User: The target is a TetR family transcriptional regulator from Actinomycetes.

Target sequence: MSPPARISSALVTLVAGTRRTLERVAAINDMVRAAAATNPEIRELWPDQADPRYTVIATAAKSLTEKPGARPTIPVEEAADILYGILSPELFLVLTRDRAWPPAKWEQWACDTLSSQLLIDDGL

Starting nanobody, numbered sequentially along its chain: QVQLVESGGALVQPGGSLRLSCAASGFDDYPPVMRWYRQAPGKEREWVAGMRLFSGRTSYEDSVKGRFTISRDDARNTVYLQMNSLKPEDTAVYYCNVEKIEEYWGQGTQVTVSS

Predicted structure:
Amino acid sequence: MSPPARISSALVTLVAGTRRTLERVAAINDMVRAAAATNPEIRELWPDQADPRYTVIATAAKSLTEKPGARPTIPVEEAADILYGILSPELFLVLTRDRAWPPAKWEQWACDTLSSQLLIDDGL
Amino acid sequence: QVQLVESGGALVQPGGSLRLSCAASGFDDYPPVMRWYRQAPGKEREWVAGMRLFSGRTSYEDSVKGRFTISRDDARNTVYLQMNSLKPEDTAVYYCNVEKIEEYWGQGTQVTVSS
Repeated sequence: MSPPARISSALVTLVAGTRRTLERVAAINDMVRAAAATNPEIRELWPDQADPRYTVIATAAKSLTEKPGARPTIPVEEAADILYGILSPELFLVLTRDRAWPPAKWEQWACDTLSSQLLIDDGL
Repeated sequence: QVQLVESGGALVQPGGSLRLSCAASGFDDYPPVMRWYRQAPGKEREWVAGMRLFSGRTSYEDSVKGRFTISRDDARNTVYLQMNSLKPEDTAVYYCNVEKIEEYWGQGTQVTVSS
């Protein structure tokens, strides 16, 4: 019997925490990125700084890929990229703001999609 | 306030069929996964089947593939386990499991396959 509860729980926890953060800050992130695209002073702050979101995501990816139940064929860097993209503020806003998904629906979709990509047997 | 309620367990003859239900209530958000486990007398609880509730994707333990089918009610958080071609070795208490941040378990429903 695989221990799906441990790796599934870790992924569920990551997505739930990400949802809480994104509900607070995703619109602000979107405004800052838009401003940086047209304003050199803001661009200096945004594109040249360390990416703390990627740092957190890469740490989570390493932890997840080391657990029993992780798909062995996915390199940790690719897992990090998949997490980074799917859990992005931009995609969150596309779905919850532009397509009017309740944030709970985004959370369930993200768990499902990431489990399919990163876990043996879809984390079932 | 979270509750999982299994129902449908019964005594049935070998070769028979039975449908179990698991109704989930009291969650603020949709749970991502619902699973069935079973525990036979003197044995450890074992995973039987699971479903991802967003996509409907399913998976089954090898000994039940082709005989058991998990499905859901589109309108609510209710999951079913259709059990066909039942065998005496399927005798067990069947448990519903939901995982979100925490695990939740129902109280179980007894299935007995006997002549």

Expert: The structures and their effects on binding are all computed predictions, not measurements.

User: Round 1, briefly: D29F with Y30M in the binder's CDR1, and predicted binding?

Expert: They impair it. In the starting design, our template, Asp29 forms a salt bridge with the target's Arg19, though it lies near the like-charged Glu107, and Tyr30 rests against target Gln108. Phenylalanine cannot form that bridge, and methionine has no ring. The variant has no reliable pose to show which matters.

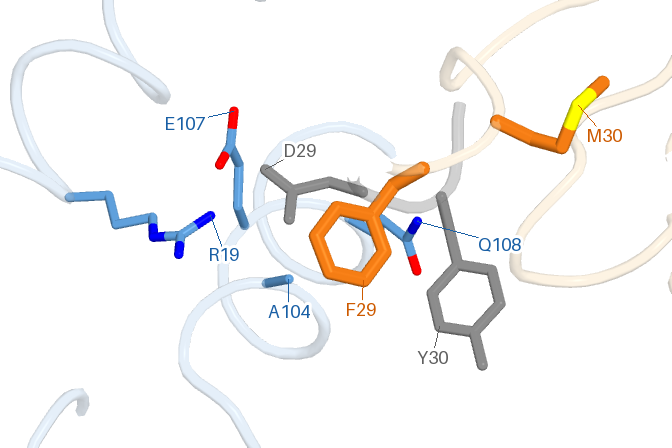
D29F and Y30M near target Arg19, Ala104, Glu107 and Gln108, with old side chains gray, new ones orange and target residues blue. Dashes in these pictures mark polar contacts in a single prediction; the text goes by what most predictions agree on, which may be fewer bonds.

User: Is it true that G50F in CDR2 and I101P in CDR3 would leave predicted binding unaffected?

Expert: No, it would drop. Gly50 only grazes the target's Leu124, while Ile101 makes a hydrophobic contact with target Ala16. A ring might crowd the first site, and proline might constrain CDR3, but the new placement is too uncertain to tell.

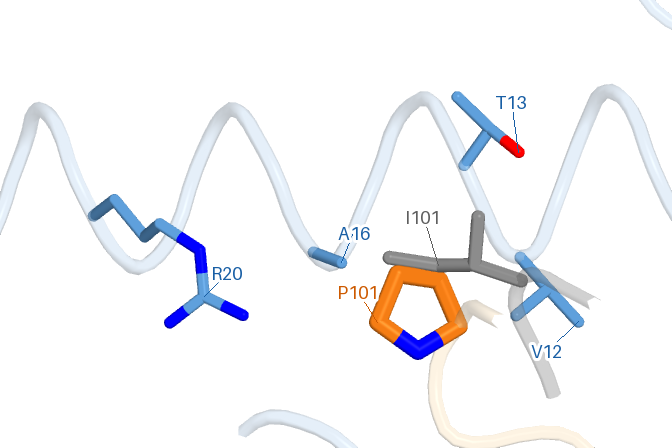
I101P beside target Val12, Thr13, Ala16 and Arg20.

User: Check whether Y30S with S55N gives the target a stronger predicted partner than the template.

Expert: No, a much weaker one. Serine removes the ring that meets target Gln108, and asparagine lengthens the CDR2 side chain that hydrogen-bonds to target Asp112. Either could disturb the fit, and no dependable complex emerges.

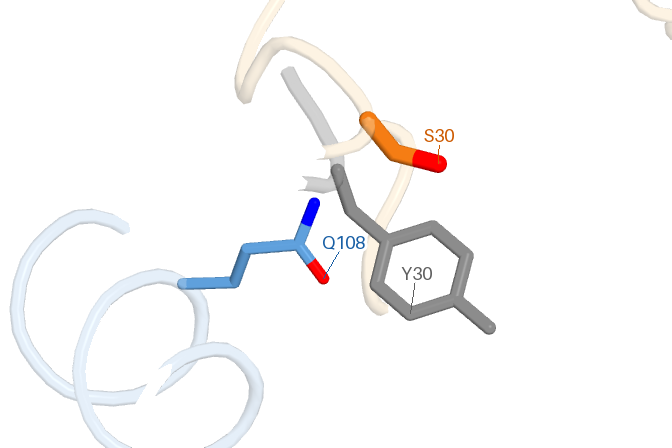
Y30S beside target Gln108.

User: Characterise the predicted effect of R35H in CDR1 with F54A in CDR2.

Expert: Very unfavourable: binding suffers badly. Arg35 hydrogen-bonds to the backbone of Gly123 and Leu124 at the target's tail, and Phe54 lies against the target's Lys105, Gln108, Trp109 and Asp112. Histidine has less reach and alanine covers far less surface, so both attachments may weaken. The prediction cannot place this binder with confidence.

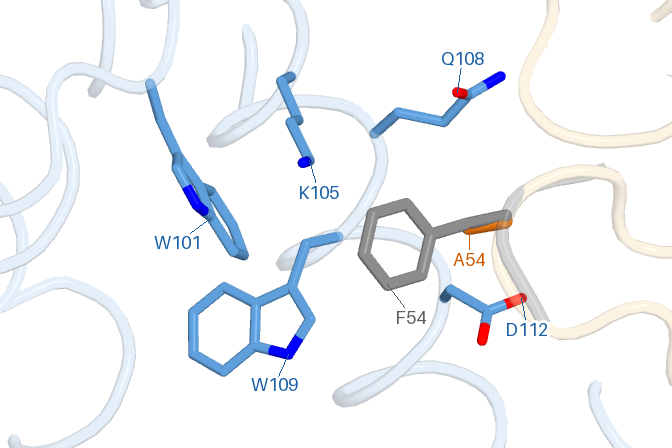
F54A, with the variant laid onto the earlier pose, among target Trp101, Lys105, Gln108, Trp109 and Asp112.

User: Assess whether V33L in CDR1 with R57M in CDR2 damages predicted binding.

Expert: It does, severely. Val33 just brushes target Leu124, and Arg57 forms a salt bridge with target Asp122. Methionine keeps a long side chain but drops the charge, a plausible cost beside an acid. With the pose unresolved, the bulkier leucine remains a suspect too.

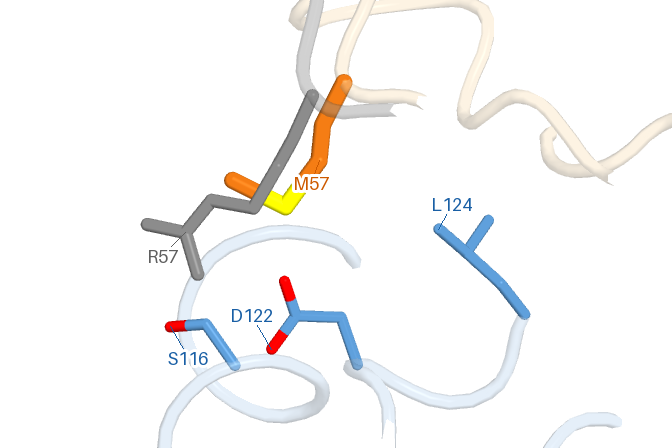
R57M near target Ser116, Asp122 and Leu124.

User: Round 6, briefly: Y30F with P32Y in CDR1, and predicted binding?

Expert: They improve it, and both go into the template. Pro32 only skims the target's Val12, Gln108 and Cys111. Tyr32 settles against all of them and against Glu107, to which it also hydrogen-bonds. Phe30 has less contact with Gln108 than tyrosine has, and binder Asp29 is no longer close to Glu107. The contacts point to Tyr32, whose ring and hydroxyl suit this partly hydrophobic, partly polar patch, though neither change is tested alone.

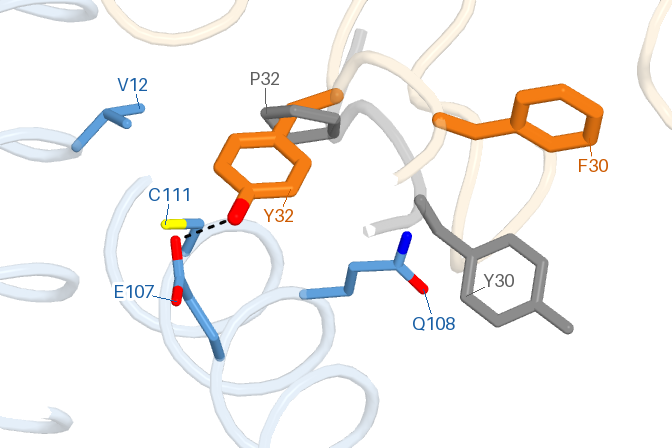
P32Y and Y30F against target Val12, Glu107, Gln108 and Cys111.

User: Is it true that F54I and S59Y, both in CDR2, would leave predicted binding unaffected?

Expert: No, it would drop sharply. Phe54 now touches target Trp101 as well as Lys105, Gln108, Trp109 and Asp112, and branched isoleucine may not replace a flat ring there. Tyrosine also adds bulk where Ser59 lightly meets target Leu124. No trustworthy pose separates these possibilities.

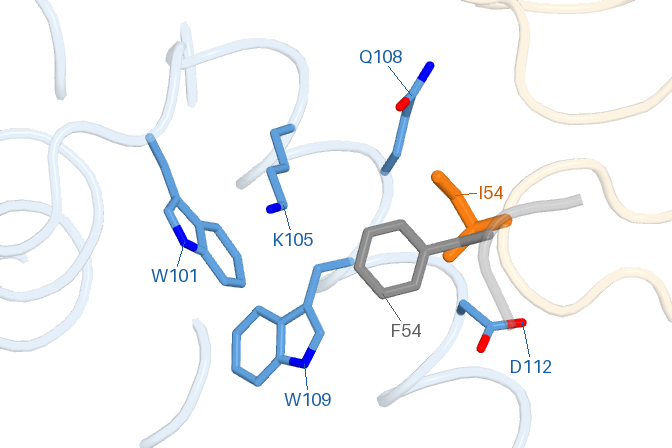
F54I among target Trp101, Lys105, Gln108, Trp109 and Asp112.

User: Check whether R35T with S59Q gives the target a stronger predicted partner.

Expert: No, a far weaker one, with no clear docking position. In the template, Arg35 hydrogen-bonds to the target's Gly123 backbone and lies along Leu124. Threonine is probably too short to do the same, while glutamine lengthens a side chain at the fringe of Leu124.

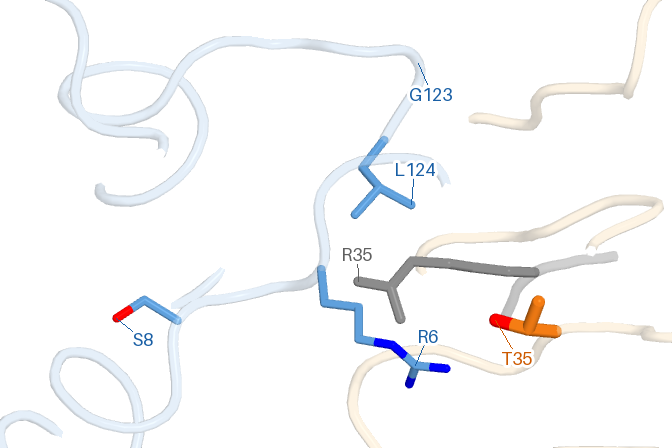
R35T near target Arg6, Ser8, Gly123 and Leu124.

User: Characterise the predicted effect of Y32G with G50A.

Expert: Strongly unfavourable. Glycine removes the whole side chain that covers target Val12, Glu107, Gln108 and Cys111, and may loosen CDR1. Alanine adds just a methyl near target Leu124, but even that could matter if space is tight. The resulting arrangement is uncertain.

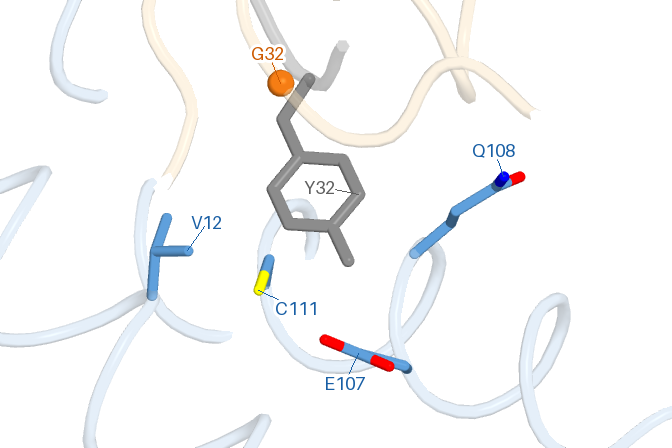
Y32G beside target Val12, Glu107, Gln108 and Cys111.

User: Assess whether V33N with R35F damages predicted binding.

Expert: It does, badly, and the complex is poorly defined. Val33 and Arg35 both lean on target Leu124 in this template. Asparagine makes a hydrophobic contact polar, and phenylalanine's side chain cannot hydrogen-bond to the target's Gly123 backbone. Position 35 may need a long hydrogen-bond donor, although each replacement has come with another change.

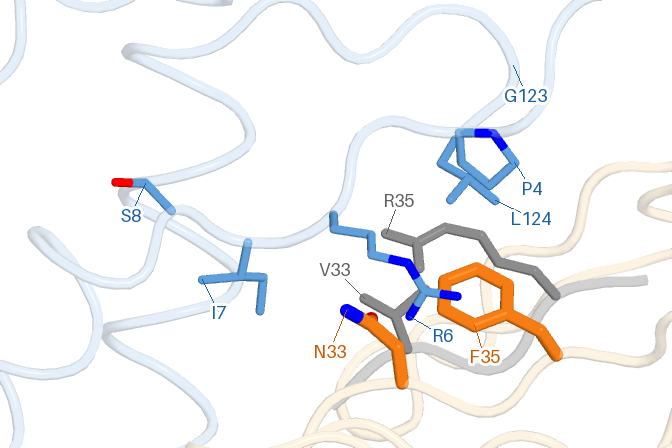
R35F and V33N near target Arg6, Ile7, Gly123 and Leu124.

User: Round 11, briefly: F30Y in CDR1 with R52K in CDR2, and predicted binding?

Expert: They improve it, and the template takes both. Where Phe30 only grazes target Gln108, the restored Tyr30 lies across Pro102, Ala104, Lys105 and Gln108. Lys52 keeps arginine's salt bridge to target Asp112 and its hydrogen bonds to Ser115 and the Asp122 backbone, and adds bonds to Ser116 and the Asp112 backbone. Its compact charged tip seems to fit well among these oxygens. Binder Val33 loses its contact with target Leu124, and the gain belongs to the pair.

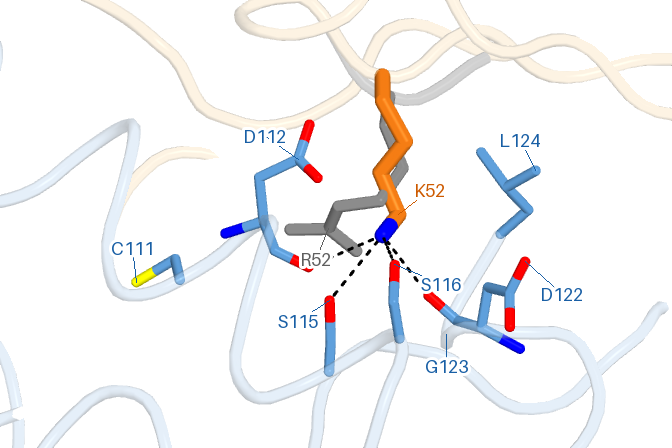
R52K among target Asp112, Ser115, Ser116, Asp122 and Leu124.

User: Is it true that F54Y and S59A would leave predicted binding unaffected?

Expert: No, it would drop. Tyr54 keeps most of phenylalanine's contacts but loses target Trp101, while Ala59, like serine, hardly touches target Leu124. Elsewhere, binder Tyr30 leaves target Lys105 and binder Asp29 approaches the like-charged Glu107, though Ile101 gains a backbone hydrogen bond to target Ser9. The added hydroxyl may unsettle the ring's seat.

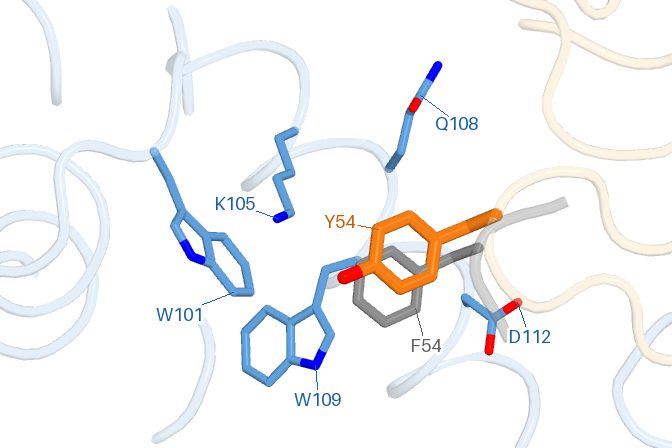
F54Y among target Trp101, Lys105, Gln108, Trp109 and Asp112.

User: Check whether D29W with S55V gives the target a stronger predicted partner.

Expert: No, a much weaker one, without a convincing pose. Asp29 now has only slight contact with target Ala104, and tryptophan adds considerable bulk there. Ser55 hydrogen-bonds to target Asp112 through both backbone and side chain. Valine has no hydroxyl and would put a greasy branch beside that acid.

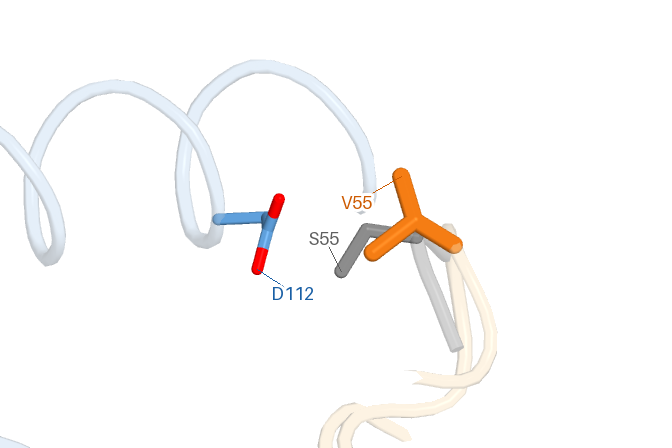
S55V beside target Asp112.

User: Characterise the predicted effect of Y32R with K52V.

Expert: Very unfavourable, and the binder shifts. Arg32 abandons tyrosine's patch around target Glu107 and Gln108, hydrogen-bonding instead to Ser8, Ser115 and the Asp122 backbone. Val52 still touches target Asp122 and Leu124 but loses lysine's salt bridge and hydrogen bonds. Binder Tyr30 also slips off target Ala104 and Lys105. The new contacts apparently cannot make up for these losses.

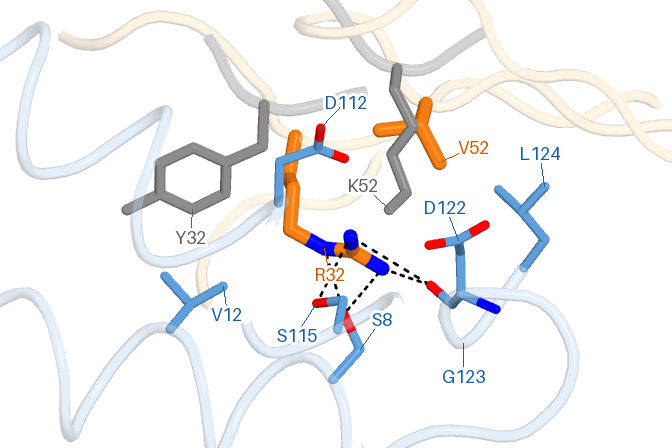
Y32R and K52V near target Ser8, Val12, Asp112, Ser115 and Asp122.

User: Assess whether K52R with E99I in CDR3 damages predicted binding.

Expert: It does, heavily. Arg52 keeps the salt bridge to target Asp112 but lacks lysine's bonds to Ser116 and the Asp112 backbone. Glu99 rests on target Ile7, whereas Ile99 merely brushes Ala5. Binder Ser55 loses its backbone bond to Asp112, and Tyr30 again leaves Ala104 and Lys105. Earlier templates accommodate Arg52, so the size of the drop may owe something to E99I.

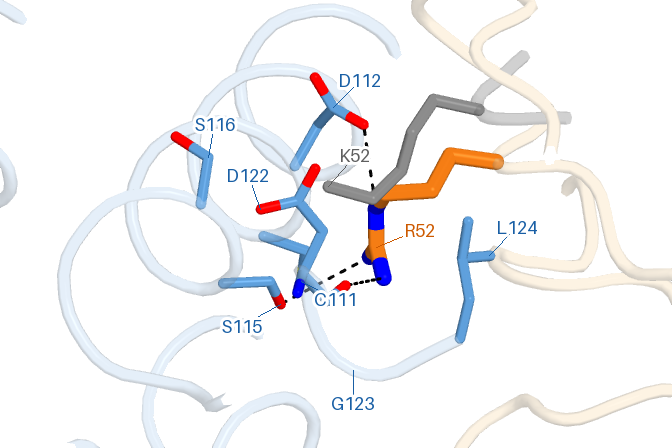
K52R among target Asp112, Ser115, Ser116, Asp122 and Leu124.

User: Round 16, briefly: Y30D with S55T, and predicted binding?

Expert: They impair it greatly. Asp30 retains only a faint contact with target Gln108, leaving Pro102, Ala104 and Lys105 uncovered. Thr55 has a hydroxyl yet loses serine's hydrogen bonds to target Asp112, perhaps because its methyl hinders the approach. Binder Arg57 gains contact with target Asp122, seemingly too little to compensate.

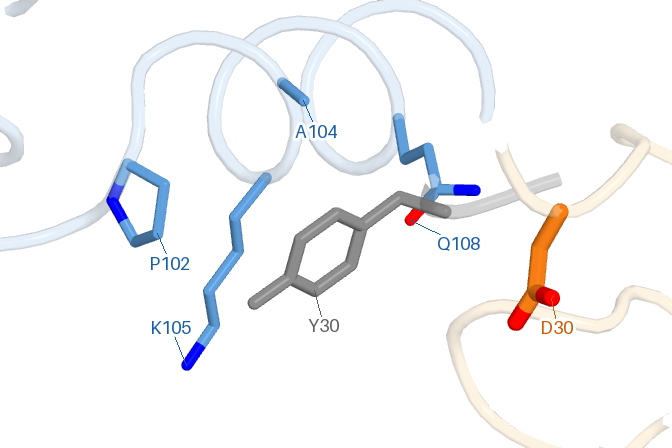
Y30D beside target Pro102, Ala104, Lys105 and Gln108.

User: Is it true that Y30V and P31I, both in CDR1, would leave predicted binding unaffected?

Expert: No, it would drop. Val30 touches target Ala104, Glu107 and Gln108 but misses Pro102 and Lys105. Ile31 preserves proline's backbone hydrogen bond to Gln108. In CDR3, Ile101 loses target Val12 while new contacts form with target Ser8 and Ser9. Losing proline's rigidity might contribute, but the contacts give no clear cause.

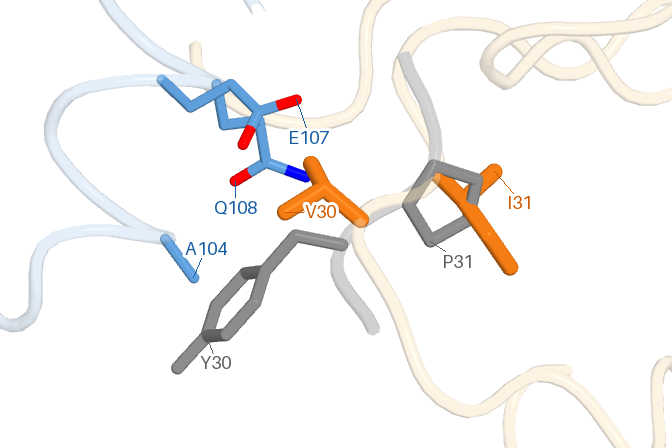
Y30V and P31I, with the old binder laid onto the new pose, near target Ala104, Glu107 and Gln108.

User: Check whether P31L with G50M gives the target a stronger predicted partner.

Expert: No, a far weaker one. Leu31 keeps the backbone bond to target Gln108, and Met50 trades glycine's light touch on target Leu124 for equally light ones on Asp121 and Gly123. The larger difference is at binder Tyr32, which leaves target Glu107 and Gln108 and hydrogen-bonds to Ser115. Either change may be displacing CDR1.

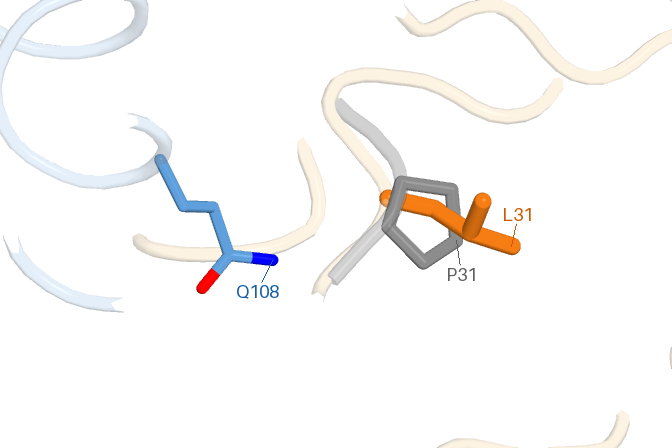
P31L beside target Gln108.

User: Characterise the predicted effect of Y30L with Y32Q.

Expert: Neutral: binding is about the same, and the template stays. Leu30 keeps only target Ala104 and Gln108, while Gln32 keeps Gln108 and Cys111 without the hydrogen bond to Glu107. Binder Lys52 also loses its bonds to target Ser116 and the Asp112 backbone. The contacts don't explain why these losses cost so little, but evidently neither tyrosine is indispensable.

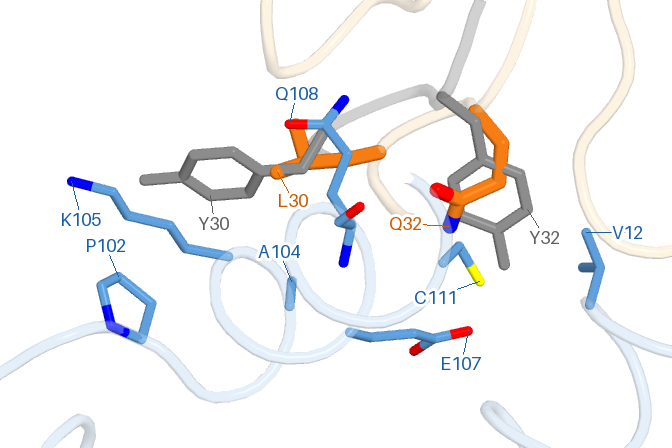
Y32Q and Y30L near target Ala104, Glu107, Gln108 and Cys111.

User: Which design comes out best, and what does this target want from a binder?

Expert: The template from round 11 is best: QVQLVESGGALVQPGGSLRLSCAASGFDDYPYVMRWYRQAPGKEREWVAGMKLFSGRTSYEDSVKGRFTISRDDARNTVYLQMNSLKPEDTAVYYCNVEKIEEYWGQGTQVTVSS

It differs from the start by P32Y and R52K and is predicted to bind far better, with moderate confidence in the modelled interface.

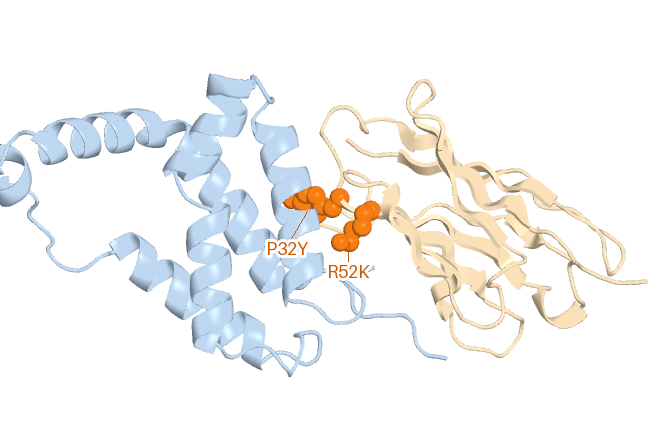
The whole final complex, target pale blue and binder pale orange, with side chains that differ from the start as orange spheres.

The predictions favour a binder that covers the target's helix from Ala104 to Ser116 and also holds its tail. In CDR2, that means lysine at 52 among target Asp112, Ser115, Ser116 and Asp122, phenylalanine at 54 against Trp101 and Trp109, serine at 55 bonding to Asp112, and arginine at 57 pairing with Asp122.

In CDR1, they favour tyrosines at 30 and 32 around target Gln108, though leucine and glutamine together do about as well. Pro31 sits between them, and Arg35 reaches the target's Gly123 backbone. In CDR3, Glu99 and Ile101 cover target Ile7, Val12 and Ala16, and Glu103 pairs with Arg6.

The predictions disfavour short polar residues at binder position 30, glycine or arginine at 32, valine at 52, anything larger than glycine at 50, and every replacement tried at 31, 35, 54 and 55. Since all changes come in pairs, these preferences are inferences rather than isolated effects.